The target is a rubrerythrin diiron-binding domain-containing protein from unclassified Candidatus Bathyarchaeota.

Target sequence: MKIDGWTVEKALHVGLTMEQGAMKLYTDAQKMVKNPGSKQLLKELAGDETKHAEYFEKALKDPKKVMDSSKASDLTRVVQDLGVSDPLKGEPLSKDATYQDILIFAAKSEKTANEFYMALAKQYKGHPLARMWEEFAKMEAGHKLKLEKEYDEVVLADN

Starting minibinder sequence: ESKRSRSSIIIRFLMFLLRQAAPFLSDDEEEKALKLLSDVEETGNPDDVREAFDEIIDIIANSR

Computed backbone of the complex, before any changes:
């Protein structure tokens, strides 16, 4: 295998899994809301995650396009560096979850994804792949902000 | 305590990841992955957690 990295391929699988999970969450959440603005936001978020999942799927089928580098990452170390924040301390999403519960869960999930990609970018500092991880981190941070704004708007509408 | 705290974070991350993967895993694959997590949660041994992490990622990768 050309990459020293099982680790890079495993990072791609982790990324794909997170993007696919987000894609399903946003798609299912669209069915829960009547507000057209909320539906459009969720549709846009699902679309962005689909594009990311497609990128990771293509990279896994043809690693040469992504892995023309010799640098490896240690995913265990990357995940250990998430220790400053523990975004998954909360409860799993229940089957009785409200839209507000889903927005909180999604925002925490996006924070976890952002931190994971940022930790990878840091480990790949000075390497061509670092830019890829940074770009994904930026997207996930943007998604977190949009979800937080949506949550605030939902809470205000309920008063 | 520091080692145990870091192992706990990895375990929680793997739980999150399995929740994201669950719709795409077979019942056998999900059961195997959850057992790997349960076993290392009891011990908290960092080397065992690292091995469970690698095995769980392989389960997810092979499910595709």
């Amino acid at each position: 295998m050309k990459i020293d990295g099982w680790t890079v391929e495993k990072a791609l699988h982790v990324g794909l899994t997170m993007e696919q999970g987000a894609m399903k969450l946003y798609t299912d959440a669209q069915k829960m809301v009547k507000n057209p603005g909320s539906k459009q936001l969720l549709k846009e978020l699902a679309g962005d995650e689909t594009k990311h999942a497609e990128y990771f799927e293509k990279a896994l089928k043809d690693p040469k396009k992504v892995m023309d580098s010799s640098k490896a990452s240690d995913l265990t170390r990357v995940v250990q560096d998430l220790g400053v924040s523990d975004p998954l301390k909360g409860e799993p999403l229940s089957k009785d979850a409200t839209y507000q519960d889903i927005l909180i869960f999604a925002a925490k999930s996006e924070k976890t994804a952002n931190e994971f990609y940022m930790a990878l970018a840091k480990q790949y500092k000075g390497h061509p792949l670092a830019r890829m991880w940074e770009e994904f981190a930026k997207m996930e941070a943007g998604h977190k902000l949009k979800l937080e704004k949506e949550y605030d708007e939902v809470v205000l509408a309920d008063n | 305590e520091s080692k145990r705290s870091r192992s706990s974070i990895i375990i929680r991350f793997l739980m999150f990841l399995l929740r994201q993967a669950a719709p795409f895993l077979s019942d056998d694959e999900e059961e195997k992955a959850l057992k790997l997590l349960s076993d290392v949660e009891e011990t908290g041994n960092p080397d065992d957690v690292r091995e469970a992490f690698d095995e769980i990622i392989d389960i997810i990768a092979n499910s595709r």

All structures and effects on binding below come from a prediction model, so they are plausible estimates rather than measurements.

## Variant 1: R19I/Q20M

What happens when Arg19 and Gln20, neighbors on the binder's first helix, both become hydrophobic?

Prediction: With R19I/Q20M, the modelled interaction gets stronger. Arg19 rests against the target's Pro92, whereas Ile19 meets its Phe105. Met20 keeps the glutamine's contact with target Gly21, leaves Thr17, and reaches Ala22 and Phe105. Covering that aromatic ring with nonpolar side chains probably explains the gain, though neither replacement can be credited alone. This variant becomes the parent sequence.

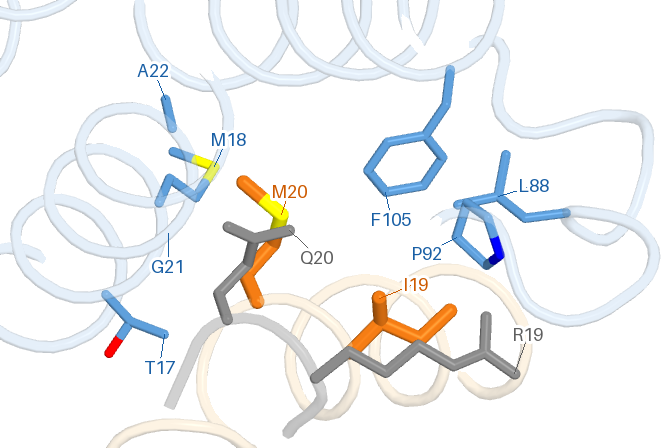
R19I/Q20M, with old side chains in gray, new ones in orange, and target residues including Gly21, Ala22, Pro92 and Phe105 in blue. Each close-up shows one of several predicted models, with close polar atoms joined by dashes; a bond that most other predictions lack is treated as absent in the text.

## Variant 2: A61N

Ala61, on the binder's third helix, lies against the target's His13. How does asparagine fare there?

Prediction: A61N is strongly disfavored by the calculation. Asn61 keeps the His13 contact and adds a hydrogen bond to it. Elsewhere, however, binder Arg50 loses its salt bridge to target Asp74, and both Arg50 and binder Ile10 leave target Thr76. The larger side chain may shift the binder, at a cost that new contacts with target Val14 and Val79 do not repay.

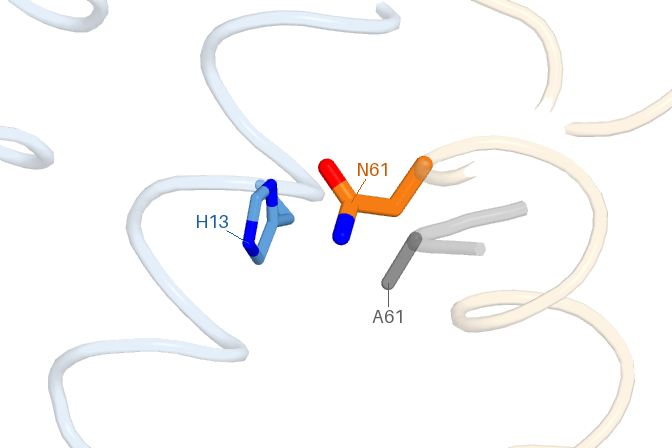
A61N beside the target's His13.

## Variant 3: I10Y

What does an aromatic ring do in place of Ile10 on the binder's first helix?

Prediction: I10Y is expected to hurt. The isoleucine sits against the target's Thr76 and Gln80, while the tyrosine only grazes Val79 and Gln80. A compact, branched side chain seems to fit this surface better than a long, rigid one.

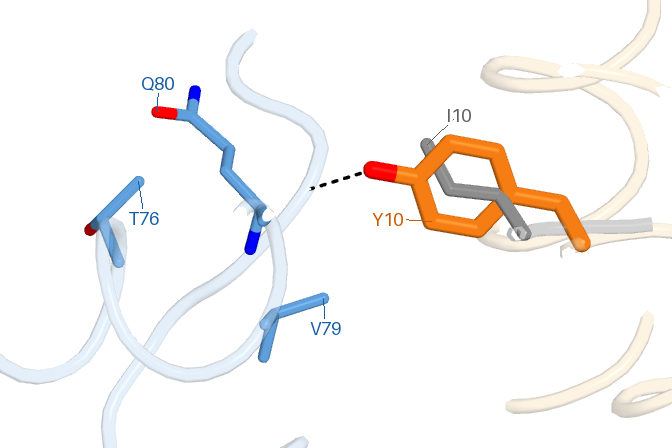
I10Y with target residues Thr76, Val79 and Gln80.

## Variant 4: F53V/A61E

What if the binder's third helix takes valine at position 53 and glutamate at 61?

Prediction: F53V/A61E is predicted to be very damaging. In the parent sequence, Phe53 covers the target's Leu75, Thr76 and Val79, and Ala61 touches its His13. The variant cannot be placed reliably on the target, so its contacts are unknown. Lost hydrophobic coverage, crowding by the glutamate, or both could be responsible.

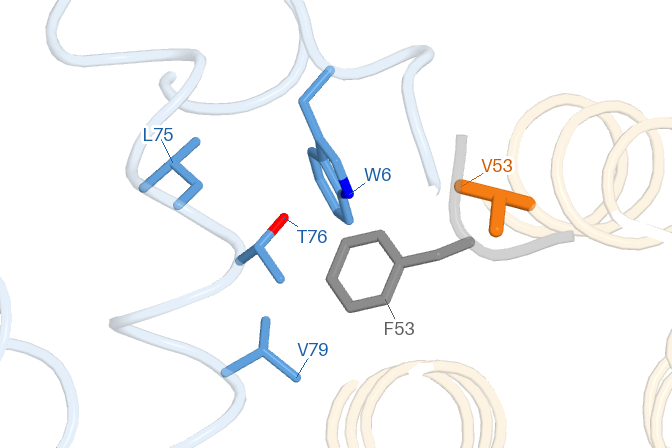
F53V with target residues Trp6, Leu75, Thr76 and Val79.

## Variant 5: F13Y/A61K

How does the binder respond to a hydroxyl on its first-helix Phe13, together with lysine at 61?

Prediction: The modelled interaction gets much weaker with F13Y/A61K. Phe13 nestles among the target's Val14, Val79, Leu82, Thr112 and Phe116, and tyrosine keeps all but Phe116. Lys61 still touches target His13 and forms a salt bridge with Glu9, while binder Arg6 and Ile10 lose target Gln80 and Thr76, respectively. Burying a hydroxyl in a mostly nonpolar pocket may be costly, but that effect cannot be separated from the lysine's.

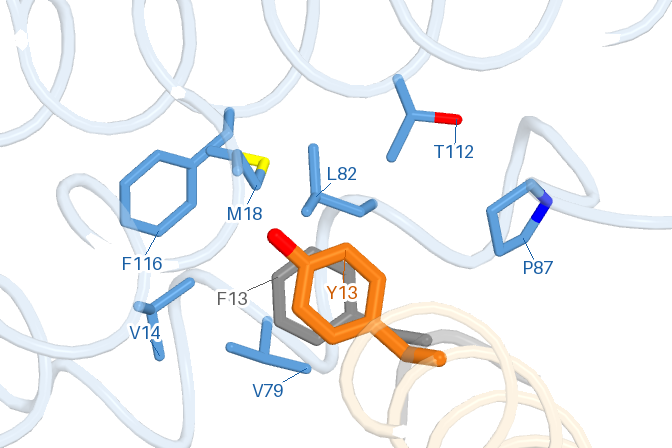
F13Y among target residues including Val14, Val79, Leu82, Thr112 and Phe116.

## Variant 6: I19K/A61L

What comes of pairing lysine at binder position 19 with leucine at 61?

Prediction: The predicted effect of I19K/A61L is negative. Lys19 gives up the target's Phe105 for Pro92, where the original arginine lay. Leu61 stays on target His13, but binder Ile57 loses target Val14. Uncovering Phe105 and adding bulk at 61 are both plausible causes.

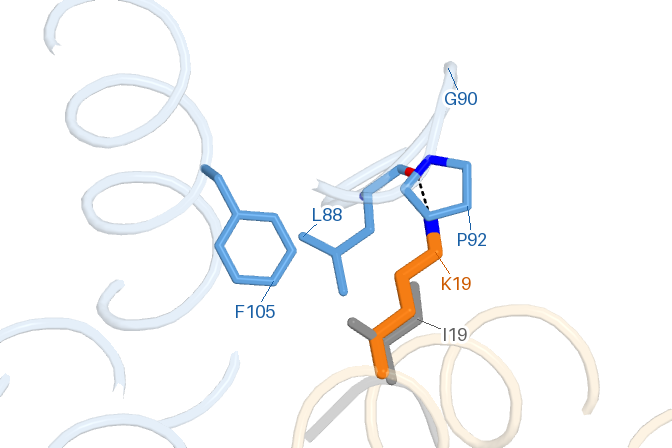
I19K with target residues Leu88, Gly90, Pro92 and Phe105.

## Variant 7: M15K

Met15, on the binder's first helix, has no consistent target contact in the parent sequence. Does lysine change anything?

Prediction: M15K is predicted to be tolerated, with no clear gain. Lys15 reaches Gly90 in a target loop, but a flexible, charged side chain lying against glycine probably buries little surface. The parent sequence keeps methionine.

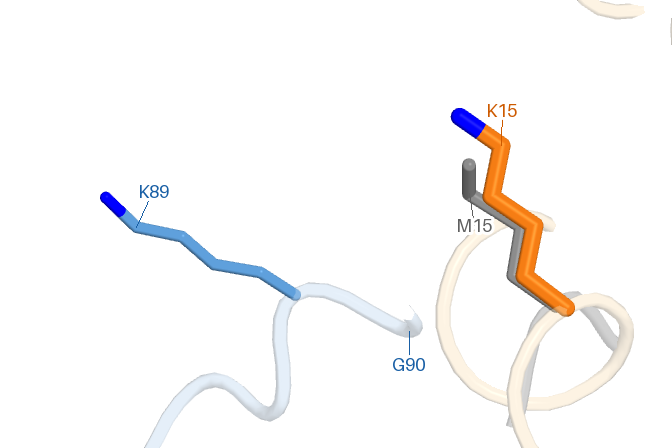
M15K near the target's Lys89 and Gly90.

## Variant 8: I60Q

What is the effect of a polar glutamine in place of Ile60 on the binder's third helix?

Prediction: I60Q is expected to hurt considerably. Both side chains merely brush the target's Thr17, and binder Ile10 gains a contact with target Val79, so the contacts do not explain the drop. The isoleucine may help hold the binder's own helices together, though that is conjecture.

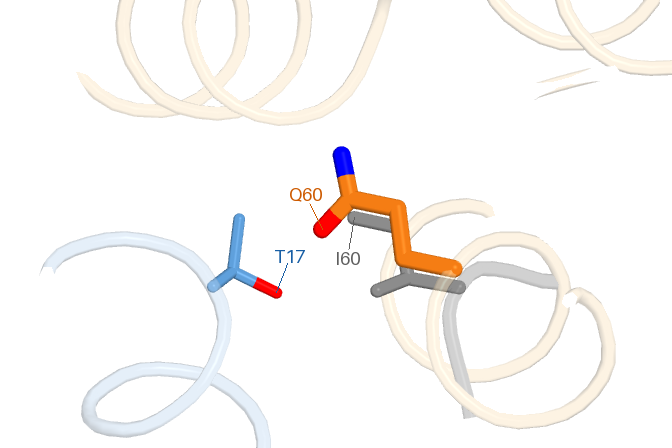
I60Q beside the target's Thr17.

## Variant 9: F53Y

How does binder position 53 respond if it keeps its ring and gains a hydroxyl?

Prediction: The calculation disfavors F53Y. Tyr53 retains the target's Leu75 and picks up Trp6, but loses the phenylalanine's contacts with Thr76 and Val79. Binder Ile10 also trades target Thr76 for Val79. The hydroxyl's need for water or a polar partner may draw the ring away from this largely nonpolar patch.

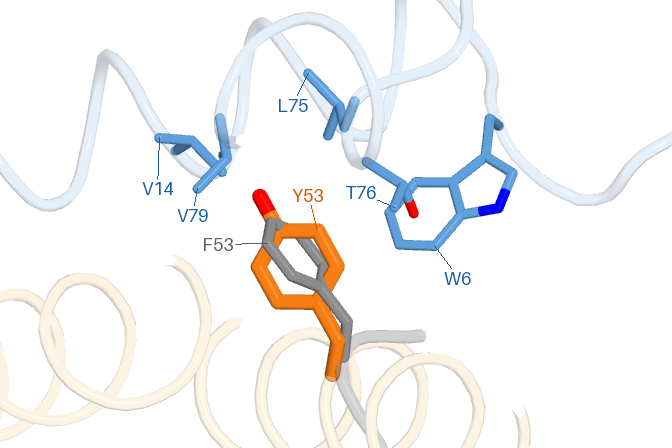
F53Y with target residues including Trp6, Leu75, Thr76 and Val79.

## Variant 10: I19P/R64Q

What happens with proline at binder position 19 and glutamine in place of the C-terminal Arg64?

Prediction: I19P/R64Q weakens the modelled interaction. Pro19 loses the target's Phe105 and finds no lasting substitute, and proline also tends to disrupt helices. Gln64 keeps the arginine's contacts with target Leu16 and Thr17, but hydrogen bonds to the side chain and backbone of His13 instead of to Gln20. Binder Arg50 and Ile57 lose their packing against target Thr76 and Val14, respectively. Proline is the likelier cause, but this pair alone cannot establish that.

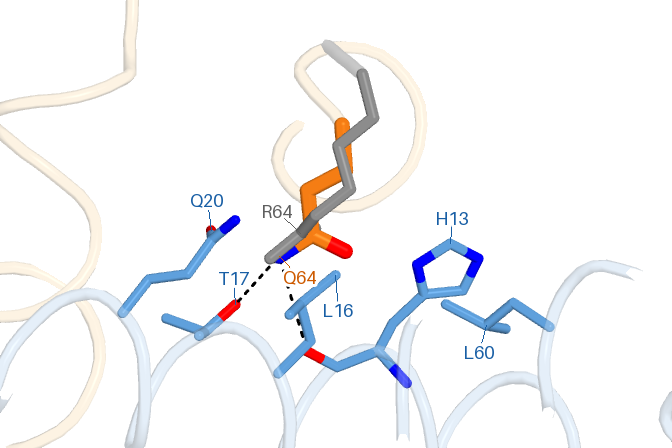
R64Q with target residues including His13, Leu16, Thr17 and Gln20.

## Variant 11: L17I

Does it matter where the side chain branches at Leu17, on the binder's first helix?

Prediction: The predicted effect of L17I is about neutral. Both isomers touch the target's Val14, and isoleucine exchanges Thr17 for Met18. This looks like an even trade in packing, and leucine stays.

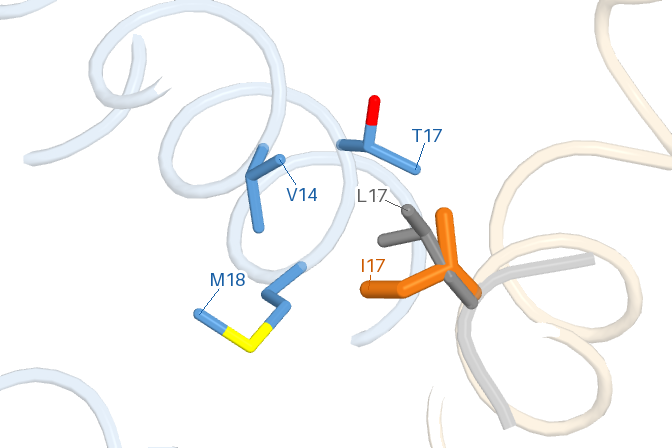
L17I with target residues Val14, Thr17 and Met18.

## Variant 12: D54K

What follows from reversing the charge of Asp54 on the binder's third helix?

Prediction: D54K is predicted to be damaging. Asp54 forms a salt bridge with the target's Lys10, whereas Lys54 leans on its Trp6. That contact apparently does not make up for turning an attractive charge near Lys10 into a repulsive one.

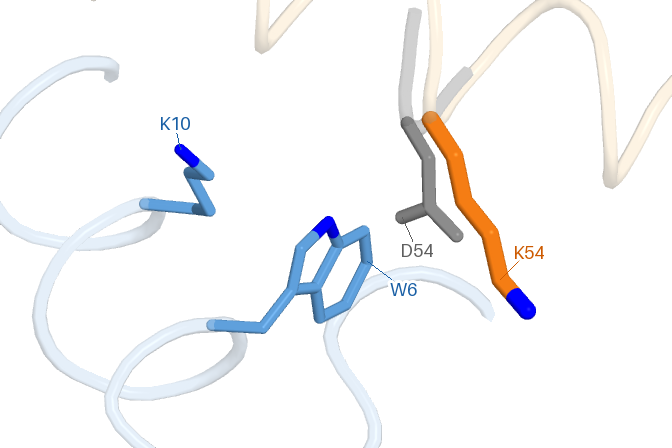
D54K with the target's Trp6 and Lys10.

## Variant 13: F13L

How does leucine, also hydrophobic, compare with the binder's Phe13?

Prediction: The modelled interaction gets weaker with F13L. The phenylalanine reaches the target's Val14, Val79, Leu82, Thr112 and Phe116, and leucine holds none of them consistently. Binder Ile10 also slips from target Thr76 and Gln80 to Val79, and binder Arg50 leaves Thr76. The pocket seems to need the ring's size and shape as well as its hydrophobicity.

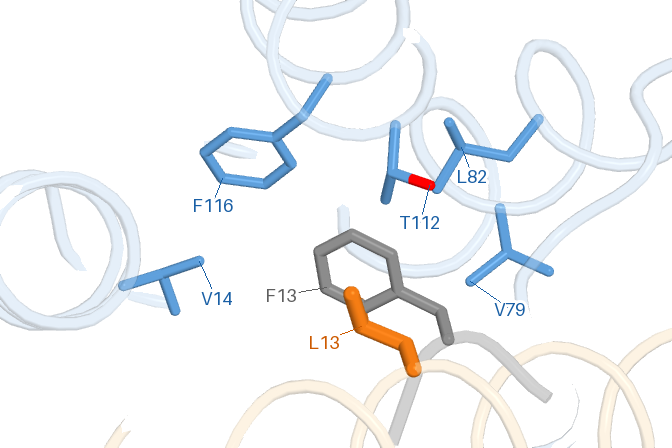
F13L among target residues Val14, Val79, Leu82, Thr112 and Phe116.

## Variant 14: R64Q

What does glutamine at the binder's C-terminus do on its own?

Prediction: R64Q is expected to help. Like arginine, Gln64 lies against the target's Leu16 and hydrogen bonds to Thr17, but it swaps a hydrogen bond with Gln20 for one with His13. The shorter, neutral amide may suit these polar neighbors better. The result also points to proline as the liability in I19P/R64Q. R64Q joins R19I/Q20M in the parent sequence.

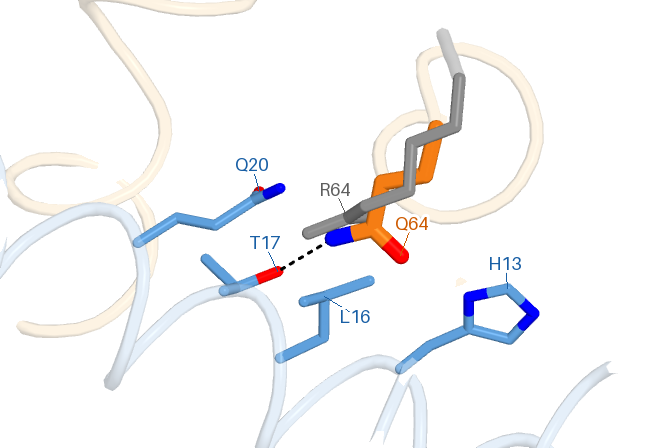
R64Q with target residues His13, Leu16, Thr17 and Gln20.

## Variant 15: P23G/K32E

What if the binder's first-helix Pro23 becomes glycine and its second-helix Lys32 becomes glutamate?

Prediction: P23G/K32E leaves the modelled interaction about the same. Gly23 loses the proline's contact with the target's Lys24, as does neighboring binder Phe24, while binder Phe53 gains target Trp6. Position 32 has no persistent target contact in either form. The Lys24 contacts may matter little, or the changes may offset each other. Neither replacement is kept.

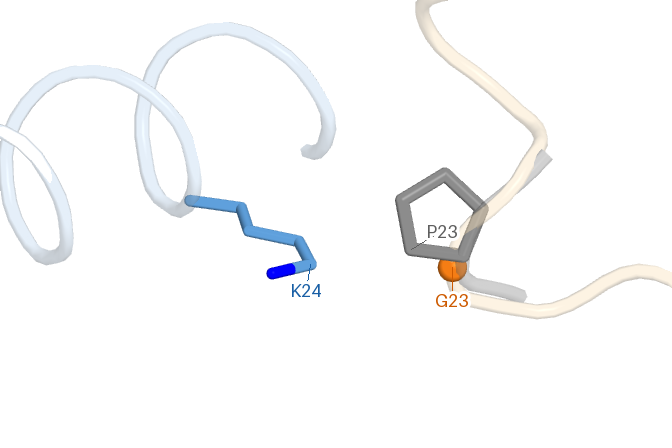
P23G beside the target's Lys24.

## Variant 16: A61F

How does phenylalanine at binder position 61 get along with the ring of the target's His13?

Prediction: The predicted effect of A61F is strongly negative. Phe61 touches His13 as alanine does, and binder Arg50 gains a hydrogen bond to target Thr76, so the contacts offer no explanation. Every variant that enlarges position 61 is disfavored, however, which suggests that the helices have little room between them here.

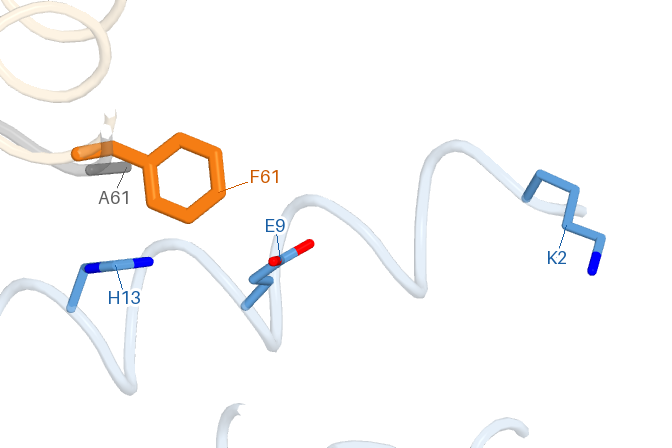
A61F with target residues Lys2, Glu9 and His13.

## What the predictions favor

The best design overall carries R19I/Q20M/R64Q. The calculation favors it by a large margin over the starting sequence and models its interface with confidence.

Final sequence: ESKRSRSSIIIRFLMFLLIMAAPFLSDDEEEKALKLLSDVEETGNPDDVREAFDEIIDIIANSQ

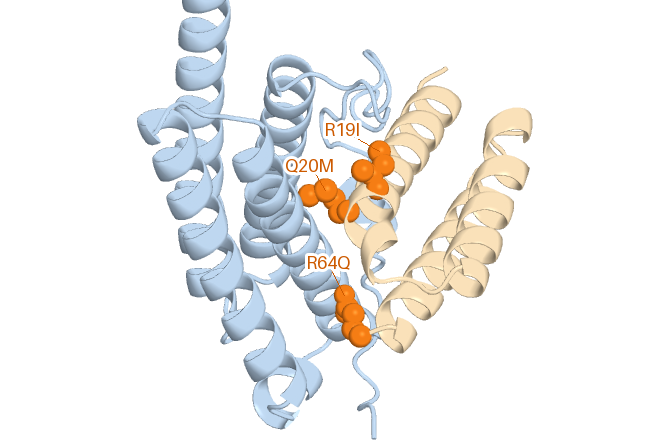
The final complex, with the target in pale blue, the binder in pale orange, and the side chains changed by R19I/Q20M/R64Q as orange spheres.

The predictions favor a hydrophobic center built on the binder's Phe13 and Phe53. The first fills the pocket around target Val14, Val79, Leu82 and Phe116, and the second covers target Leu75, Thr76 and Val79. Nonpolar side chains at binder positions 19 and 20 extend this surface to target Phe105. Isoleucine is preferred over tyrosine at binder position 10 and over glutamine at 60, while 17 accepts leucine or isoleucine.

Toward the binder's C-terminus, the calculation prefers a small alanine at 61 and a hydrogen-bonding glutamine at 64, both against target His13. It also prefers aspartate to lysine at 54, although in the final model Asp54 lies near the like-charged target Asp74, and binder Asp58 supplies the salt bridge to target Lys10.

Binder positions 15, 23 and 32 appear more forgiving. The changes predicted to be worth avoiding are extra bulk at 61, even when it adds a hydrogen bond, and departures from phenylalanine at 13 or 53. Proline at 19 is probably another, as is lysine there on weaker evidence.